# Editing a minibinder against a LAMTOR4 homolog

The starting design is a 63-residue minibinder that lays a helix and a strand against the Ragulator complex protein LAMTOR4 homolog from Anthozoa.

Target sequence: MAGSTYGLDKIAGVQGYLVVNPDGAVLASSGDLENDEKTAGVIVDMLQTASMIPLSGDSSHSLKRLSVHFGNFVLMATVTNQRIFIVKRPTTETE

Starting design: MSAAMRRLLRLAREIAELMGGDLVVTFEYEYEGHVIRVKIKVVKGRAYVLSITEEPVEEEEEN

The binder's first helix covers a largely nonpolar target surface that includes V42, M46, A50 and I53. Its first strand pairs with the target backbone between S62 and H69. All structures and effects on binding described here are computed rather than measured. Each mutant is built from, and compared with, the best design so far, called the template.

## I15L/T26S

Against the target, this mutant is predicted to perform on par with the template. In the helix, L15 keeps target V42 and trades T39 for V68. Position 26 bonds to target S67 through its backbone, which serine does as readily as threonine. The template is unchanged.

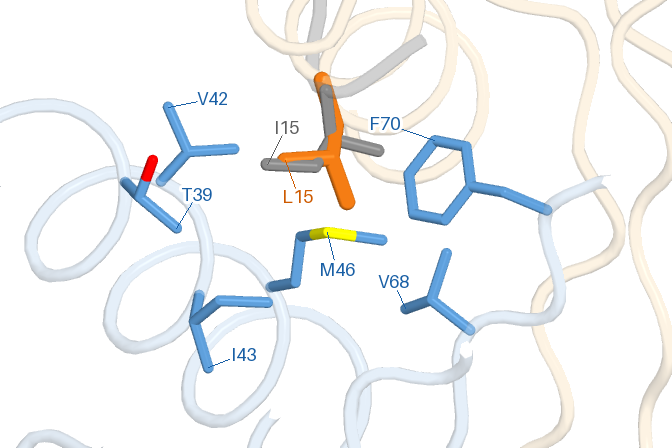
I15L near target T39, V42 and V68, with the old side chain gray, the new one orange and target residues blue. These views use one predicted model apiece and draw its polar contacts as dashes; the text counts only contacts that most of the models share.

## E28N/Y29V

After E28N/Y29V, the binder is expected to hold the target more loosely than the template does. In the strand, N28 loses the salt bridge to target R65 and the backbone bond to K64. Binder Y29 hydrogen-bonds to the backbone of target A50 and lies against L55 and H61 to L63, whereas the short valine only grazes L55 and L63. Either edit could be responsible.

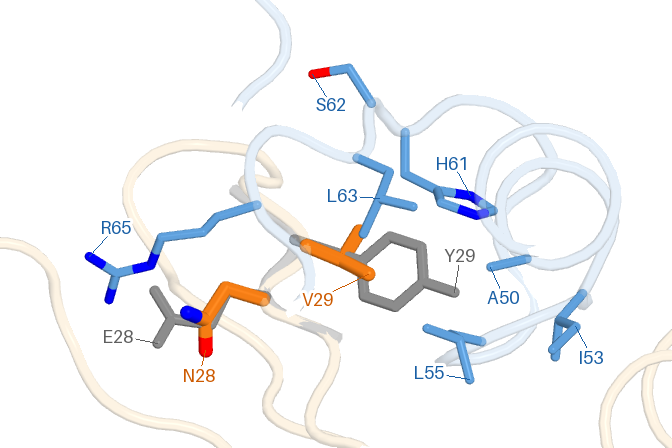
Y29V and E28N beside target A50, L55, L63 and R65.

## L18F/F27W/E28Q/E30N

This combination is modelled as unfavorable for binding. F18 adds contacts with target T39 and V42, but W27 exchanges target M46 for I53. Q28 and N30 preserve strand pairing while losing side-chain contact with target R65 and K64. The strand's losses may outweigh the helix's gains.

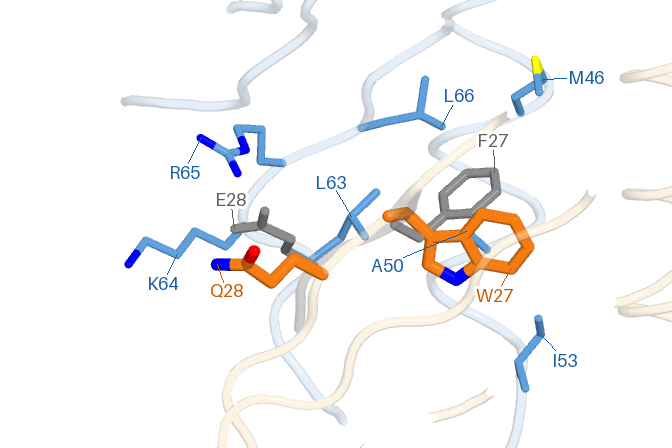
F27W and E28Q near target M46, I53, K64 and R65.

## I15L/M19Y

There is reason to expect that I15L/M19Y makes binding stronger. Like the methionine it replaces in the helix, Y19 rests against target F70, F73 and L75, but it also contacts and hydrogen-bonds to T39. A ring tipped with a hydroxyl suits this aromatic patch with a polar edge. Since I15L appears neutral alongside T26S, M19Y is the likelier contributor, though it is not tested alone. Both edits enter the template.

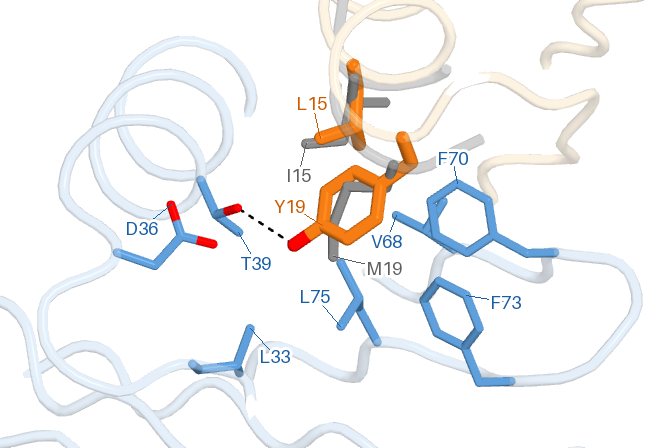
M19Y and I15L among target T39, V68, F70, F73 and L75.

## L23V/Y29V

The L23V/Y29V mutant is predicted to perform worse than the template. V23 still meets target V68 and F70, but V29 loses target A50 and S62, including the hydrogen bond. A new salt bridge between binder E30 and target K64 apparently does not compensate.

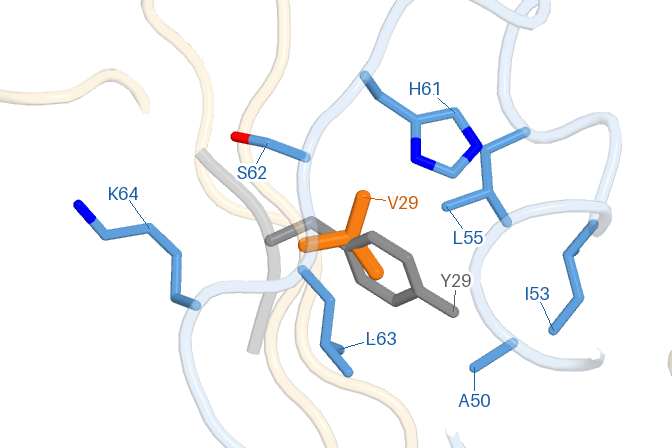
Y29V with target A50, L55, H61 and S62.

## L23V/T26Y

With L23V/T26Y, the modelled hold on the target is looser. Y26 adds packing against target S67 and H69, and V23 keeps its partners. Elsewhere, binder L8, Y19 and V25 lose packing against target I53, T39 and L66, respectively, suggesting that the wider fit is disturbed.

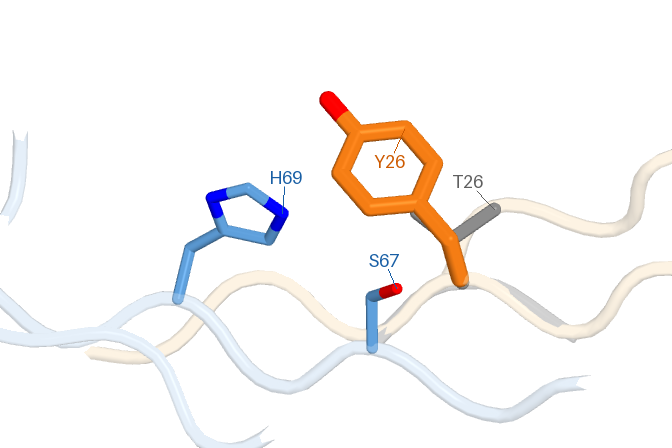
T26Y beside target S67 and H69.

## V24I/V25A

V24I/V25A is predicted to be favorable for binding. I24 maintains the backbone bond to target H69. The smaller A25 gives up target M46 and only brushes L66 to V68, while binder L15 now reaches M46. Less bulk on the strand may let the helix settle closer, although the two edits are not separated. Both are carried forward.

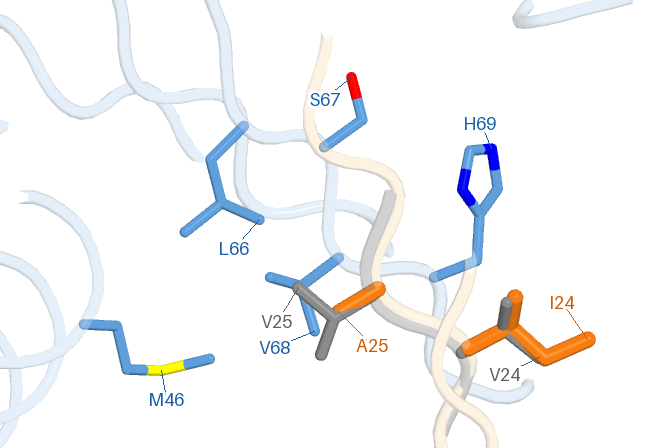
V25A and V24I near target M46, L66, V68 and H69.

## E30R/E32K/E58S/E60A

These edits are expected to strengthen binding. In a binder loop, K32 replaces a hydrogen bond to target S59 with a salt bridge to D58. R30 keeps the glutamate's contacts with target S62 and K64, and binder V38 gains target L55. The binder's own residues 58 and 60 make no lasting contact before or after. Better charge matching near target D58 is a plausible explanation, and all four edits join the template.

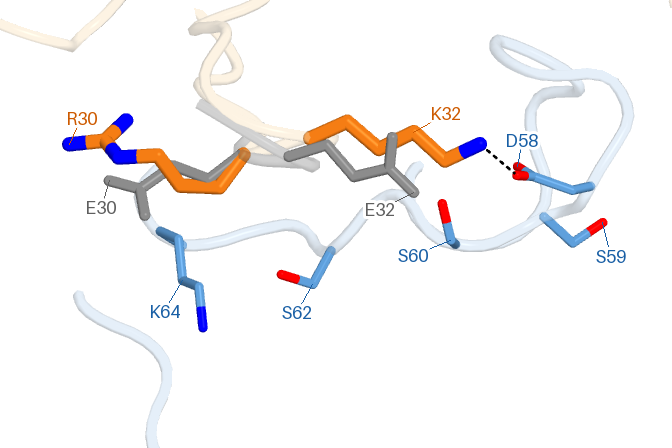
E30R and E32K near target D58, S59, S62 and K64.

## L8F/L15M/L18Y/Y31L

Against the target, this mutant is computed to fare worse than the template. F8 loses target T49, M15 gains I43 but leaves M46, V68 and F70, and L31 retains only H61 of the tyrosine's partners in the target loop. New polar links, from Y18 to target D36 and from E14 to target K38, seem insufficient to replace that packing.

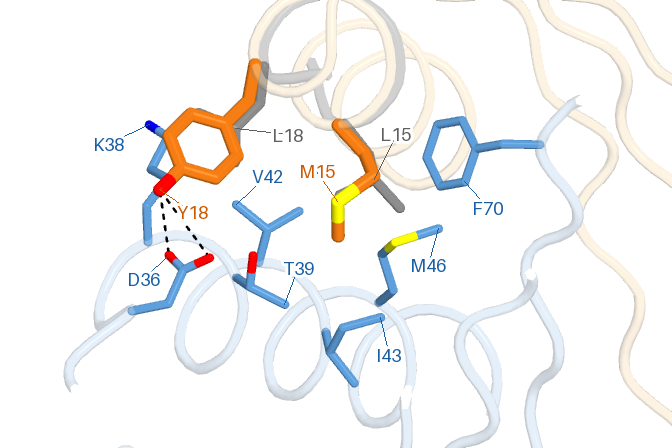
L15M and L18Y among target D36, K38, V42, I43 and M46.

## L8V/E14L/F27E/R30T

After these edits, the binder is predicted to hold on far more loosely. Binder F27 fills a nonpolar site formed by target M46, A50, L63 and L66; glutamate scarcely engages it and brings a charge that is probably costly there. V8 also loses target M46, and T30 loses the backbone bond to target S62, so the cause may be shared.

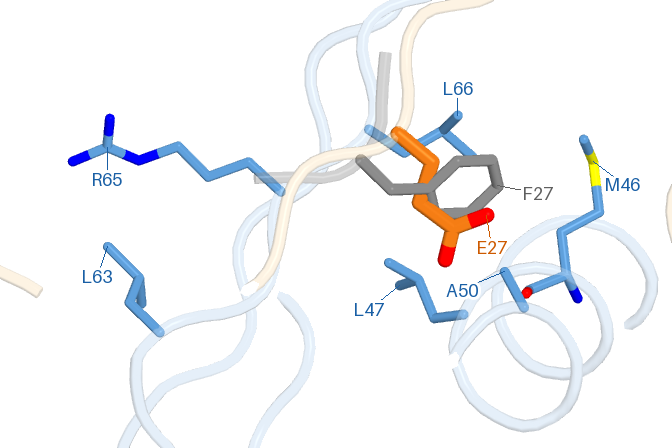
F27E surrounded by target M46, A50, L63 and L66.

## A4R/F27W

A4R/F27W is computed to be unfavorable for binding. R4 adds target T49 near the start of the helix, and W27 keeps the phenylalanine's partners. Binder L8 gains target I53, while S2 loses target P54. These contacts do not readily explain the decline.

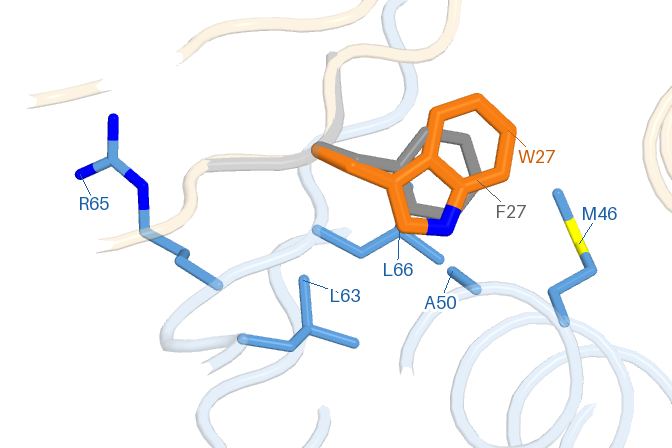
F27W with target M46, A50, L63 and L66.

## L18N/Y19V/I24T/V38Y

There is reason to expect weaker binding from this set. V19 touches only target F70, giving up F73, L75 and the hydrogen bond to T39, presumably for lack of reach. N18 and T24 keep their contacts, and Y38, on the second strand, adds target I53. The salt bridge from binder K32 to target D58 also disappears.

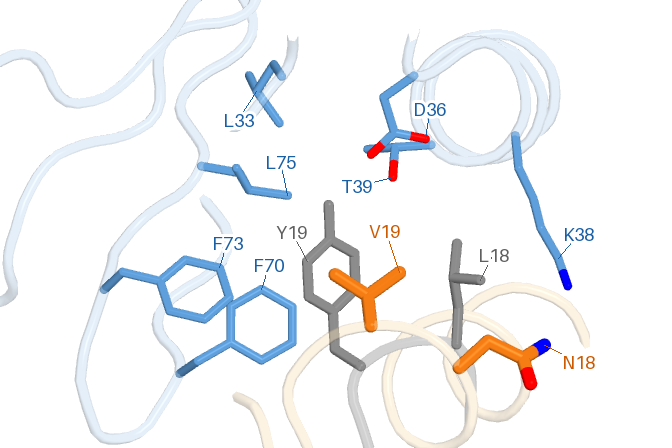
Y19V and L18N near target K38, T39, F70, F73 and L75.

## L8F/R30N

The L8F/R30N mutant is predicted to perform far worse than the template. F8 loses target T49, and binder F27 shifts from target M46 to I53, as in the earlier mutant containing L8F. The added ring may crowd F27. N30 keeps the arginine's contacts, but nearby K32 no longer pairs with target D58.

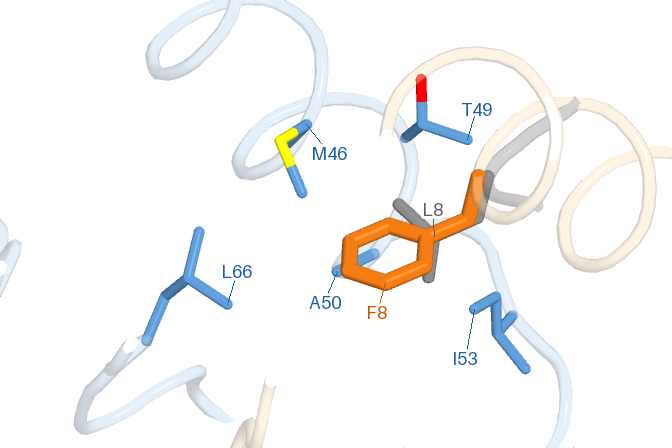
L8F beside target M46, T49, A50 and I53.

## H34N/K39R

After H34N/K39R, the binder is expected to hold on about as tightly as the template does. Both positions lie on the second strand and have no persistent target contact in either form. Neither edit is retained.

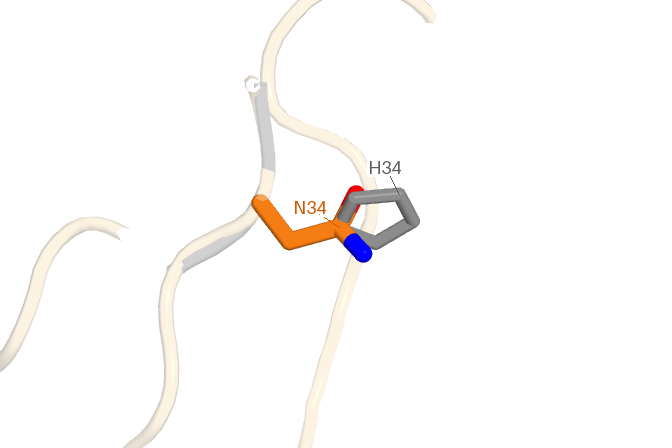
H34N, with no target residue close enough to be drawn.

## D22N/L23T/A25V/Y29V

This set is modelled as strongly unfavorable for binding. V29 again lacks the hydrogen bond to target A50, and T23 trades packing against target V68 for a hydrogen bond to the H69 backbone. V25 regains target M46 as binder L15 loses M46 and F70, consistent with positions 15 and 25 competing for space.

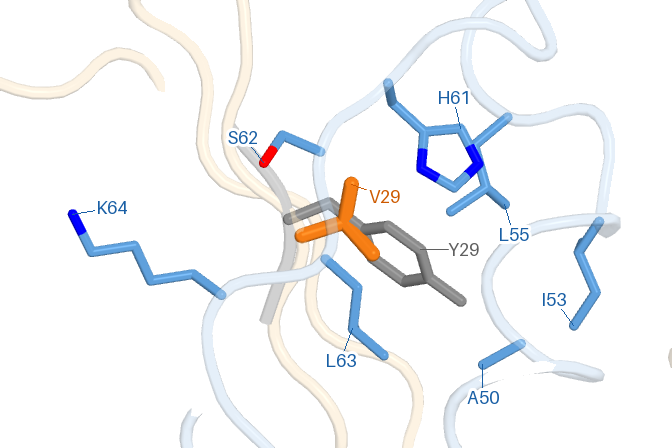
Y29V near target A50, L55, H61 and L63.

## A4H/M5F/A25W/E28V

These edits are expected to make binding much weaker. H4 keeps its partners, but F5 only skims target I53. V28 preserves strand pairing but cannot form the salt bridge to target R65. W25 meets target M46 and V68, and its bulk may displace the strand, since binder Y29 loses packing against target A50 and K32 loses its bridge to D58.

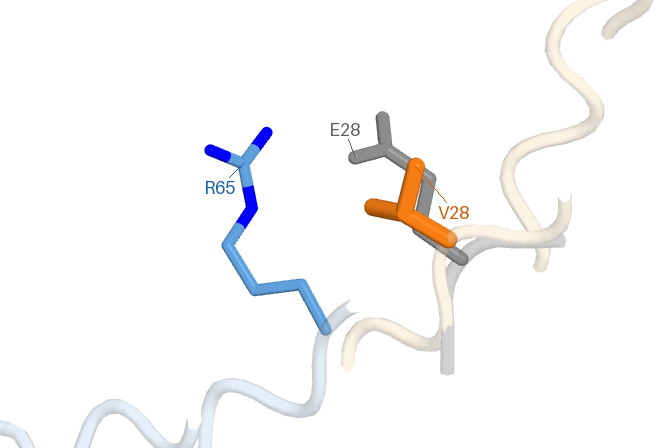
E28V beside target R65.

## I24V/T26V/K32R/K44G

Against the target, this mutant is predicted to match the template, which stays in place. V24 and V26, both well suited to a strand, keep the backbone bonds to target H69 and S67. Binder position 44 remains out of steady contact. R32 loses the salt bridge to target D58, suggesting that this bridge is dispensable.

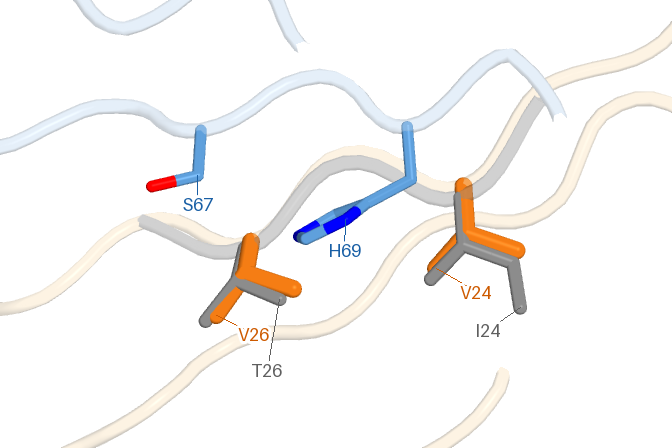
T26V and I24V alongside target S67 and H69.

## A12F/E14D/Y19K/F27M

With these edits, the binder's computed hold is looser than the template's. K19 keeps the hydrogen bond to target T39 and adds a salt bridge to D36, but loses L75. D14 leaves target V42, and M27 only lightly touches the phenylalanine's site. New packing of F12 against target M46 and L66 apparently falls short of these losses.

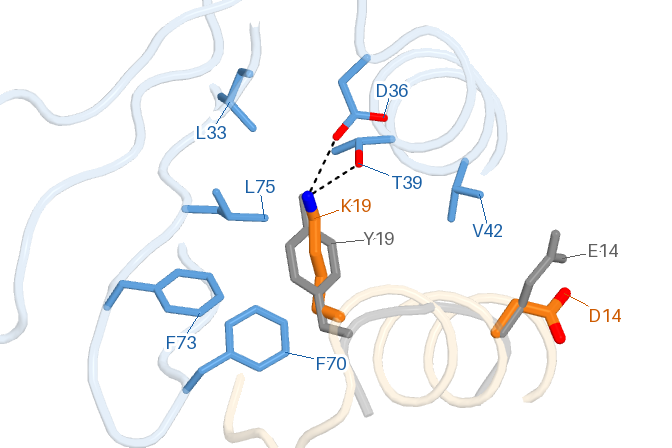
Y19K and E14D near target D36, T39, V42 and L75.

## The I15L/M19Y/V24I/V25A/E30R/E32K/E58S/E60A design

The best design overall carries these eight edits. It is predicted to bind far better than the starting design, and its interface is modelled with confidence.

Final design: MSAAMRRLLRLARELAELYGGDLIATFEYRYKGHVIRVKIKVVKGRAYVLSITEEPVSEAEEN

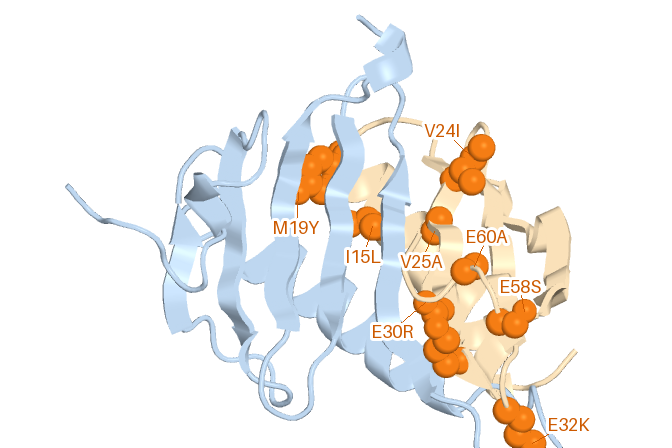
The final complex, with the target pale blue, the binder pale orange and side chains that differ from the start as orange spheres.

The predictions favor a binder that pairs a strand with target S62 to H69 and covers the neighboring nonpolar surface with closely fitted side chains. Because the edits come in groups, individual preferences are inferred. On the binder's strand, these are phenylalanine at 27 for the site around target M46 and L66, tyrosine at 29 to reach the target A50 backbone, leucine at 23 against target V68 and F70, and glutamate at 28 opposite target R65. On the helix, they are leucines at 8 and 15, accompanied by a small residue at strand position 25, and tyrosine at 19 to span target T39 and the aromatic patch.

A less acidic binder, with basic residues at 30 and 32, is also favored, while positions 24 and 26 bond through the backbone and tolerate conservative changes. The predictions argue against shortening binder Y19, L23 or Y29, replacing F27, removing the charge of E28, or placing large rings at 8 and 25.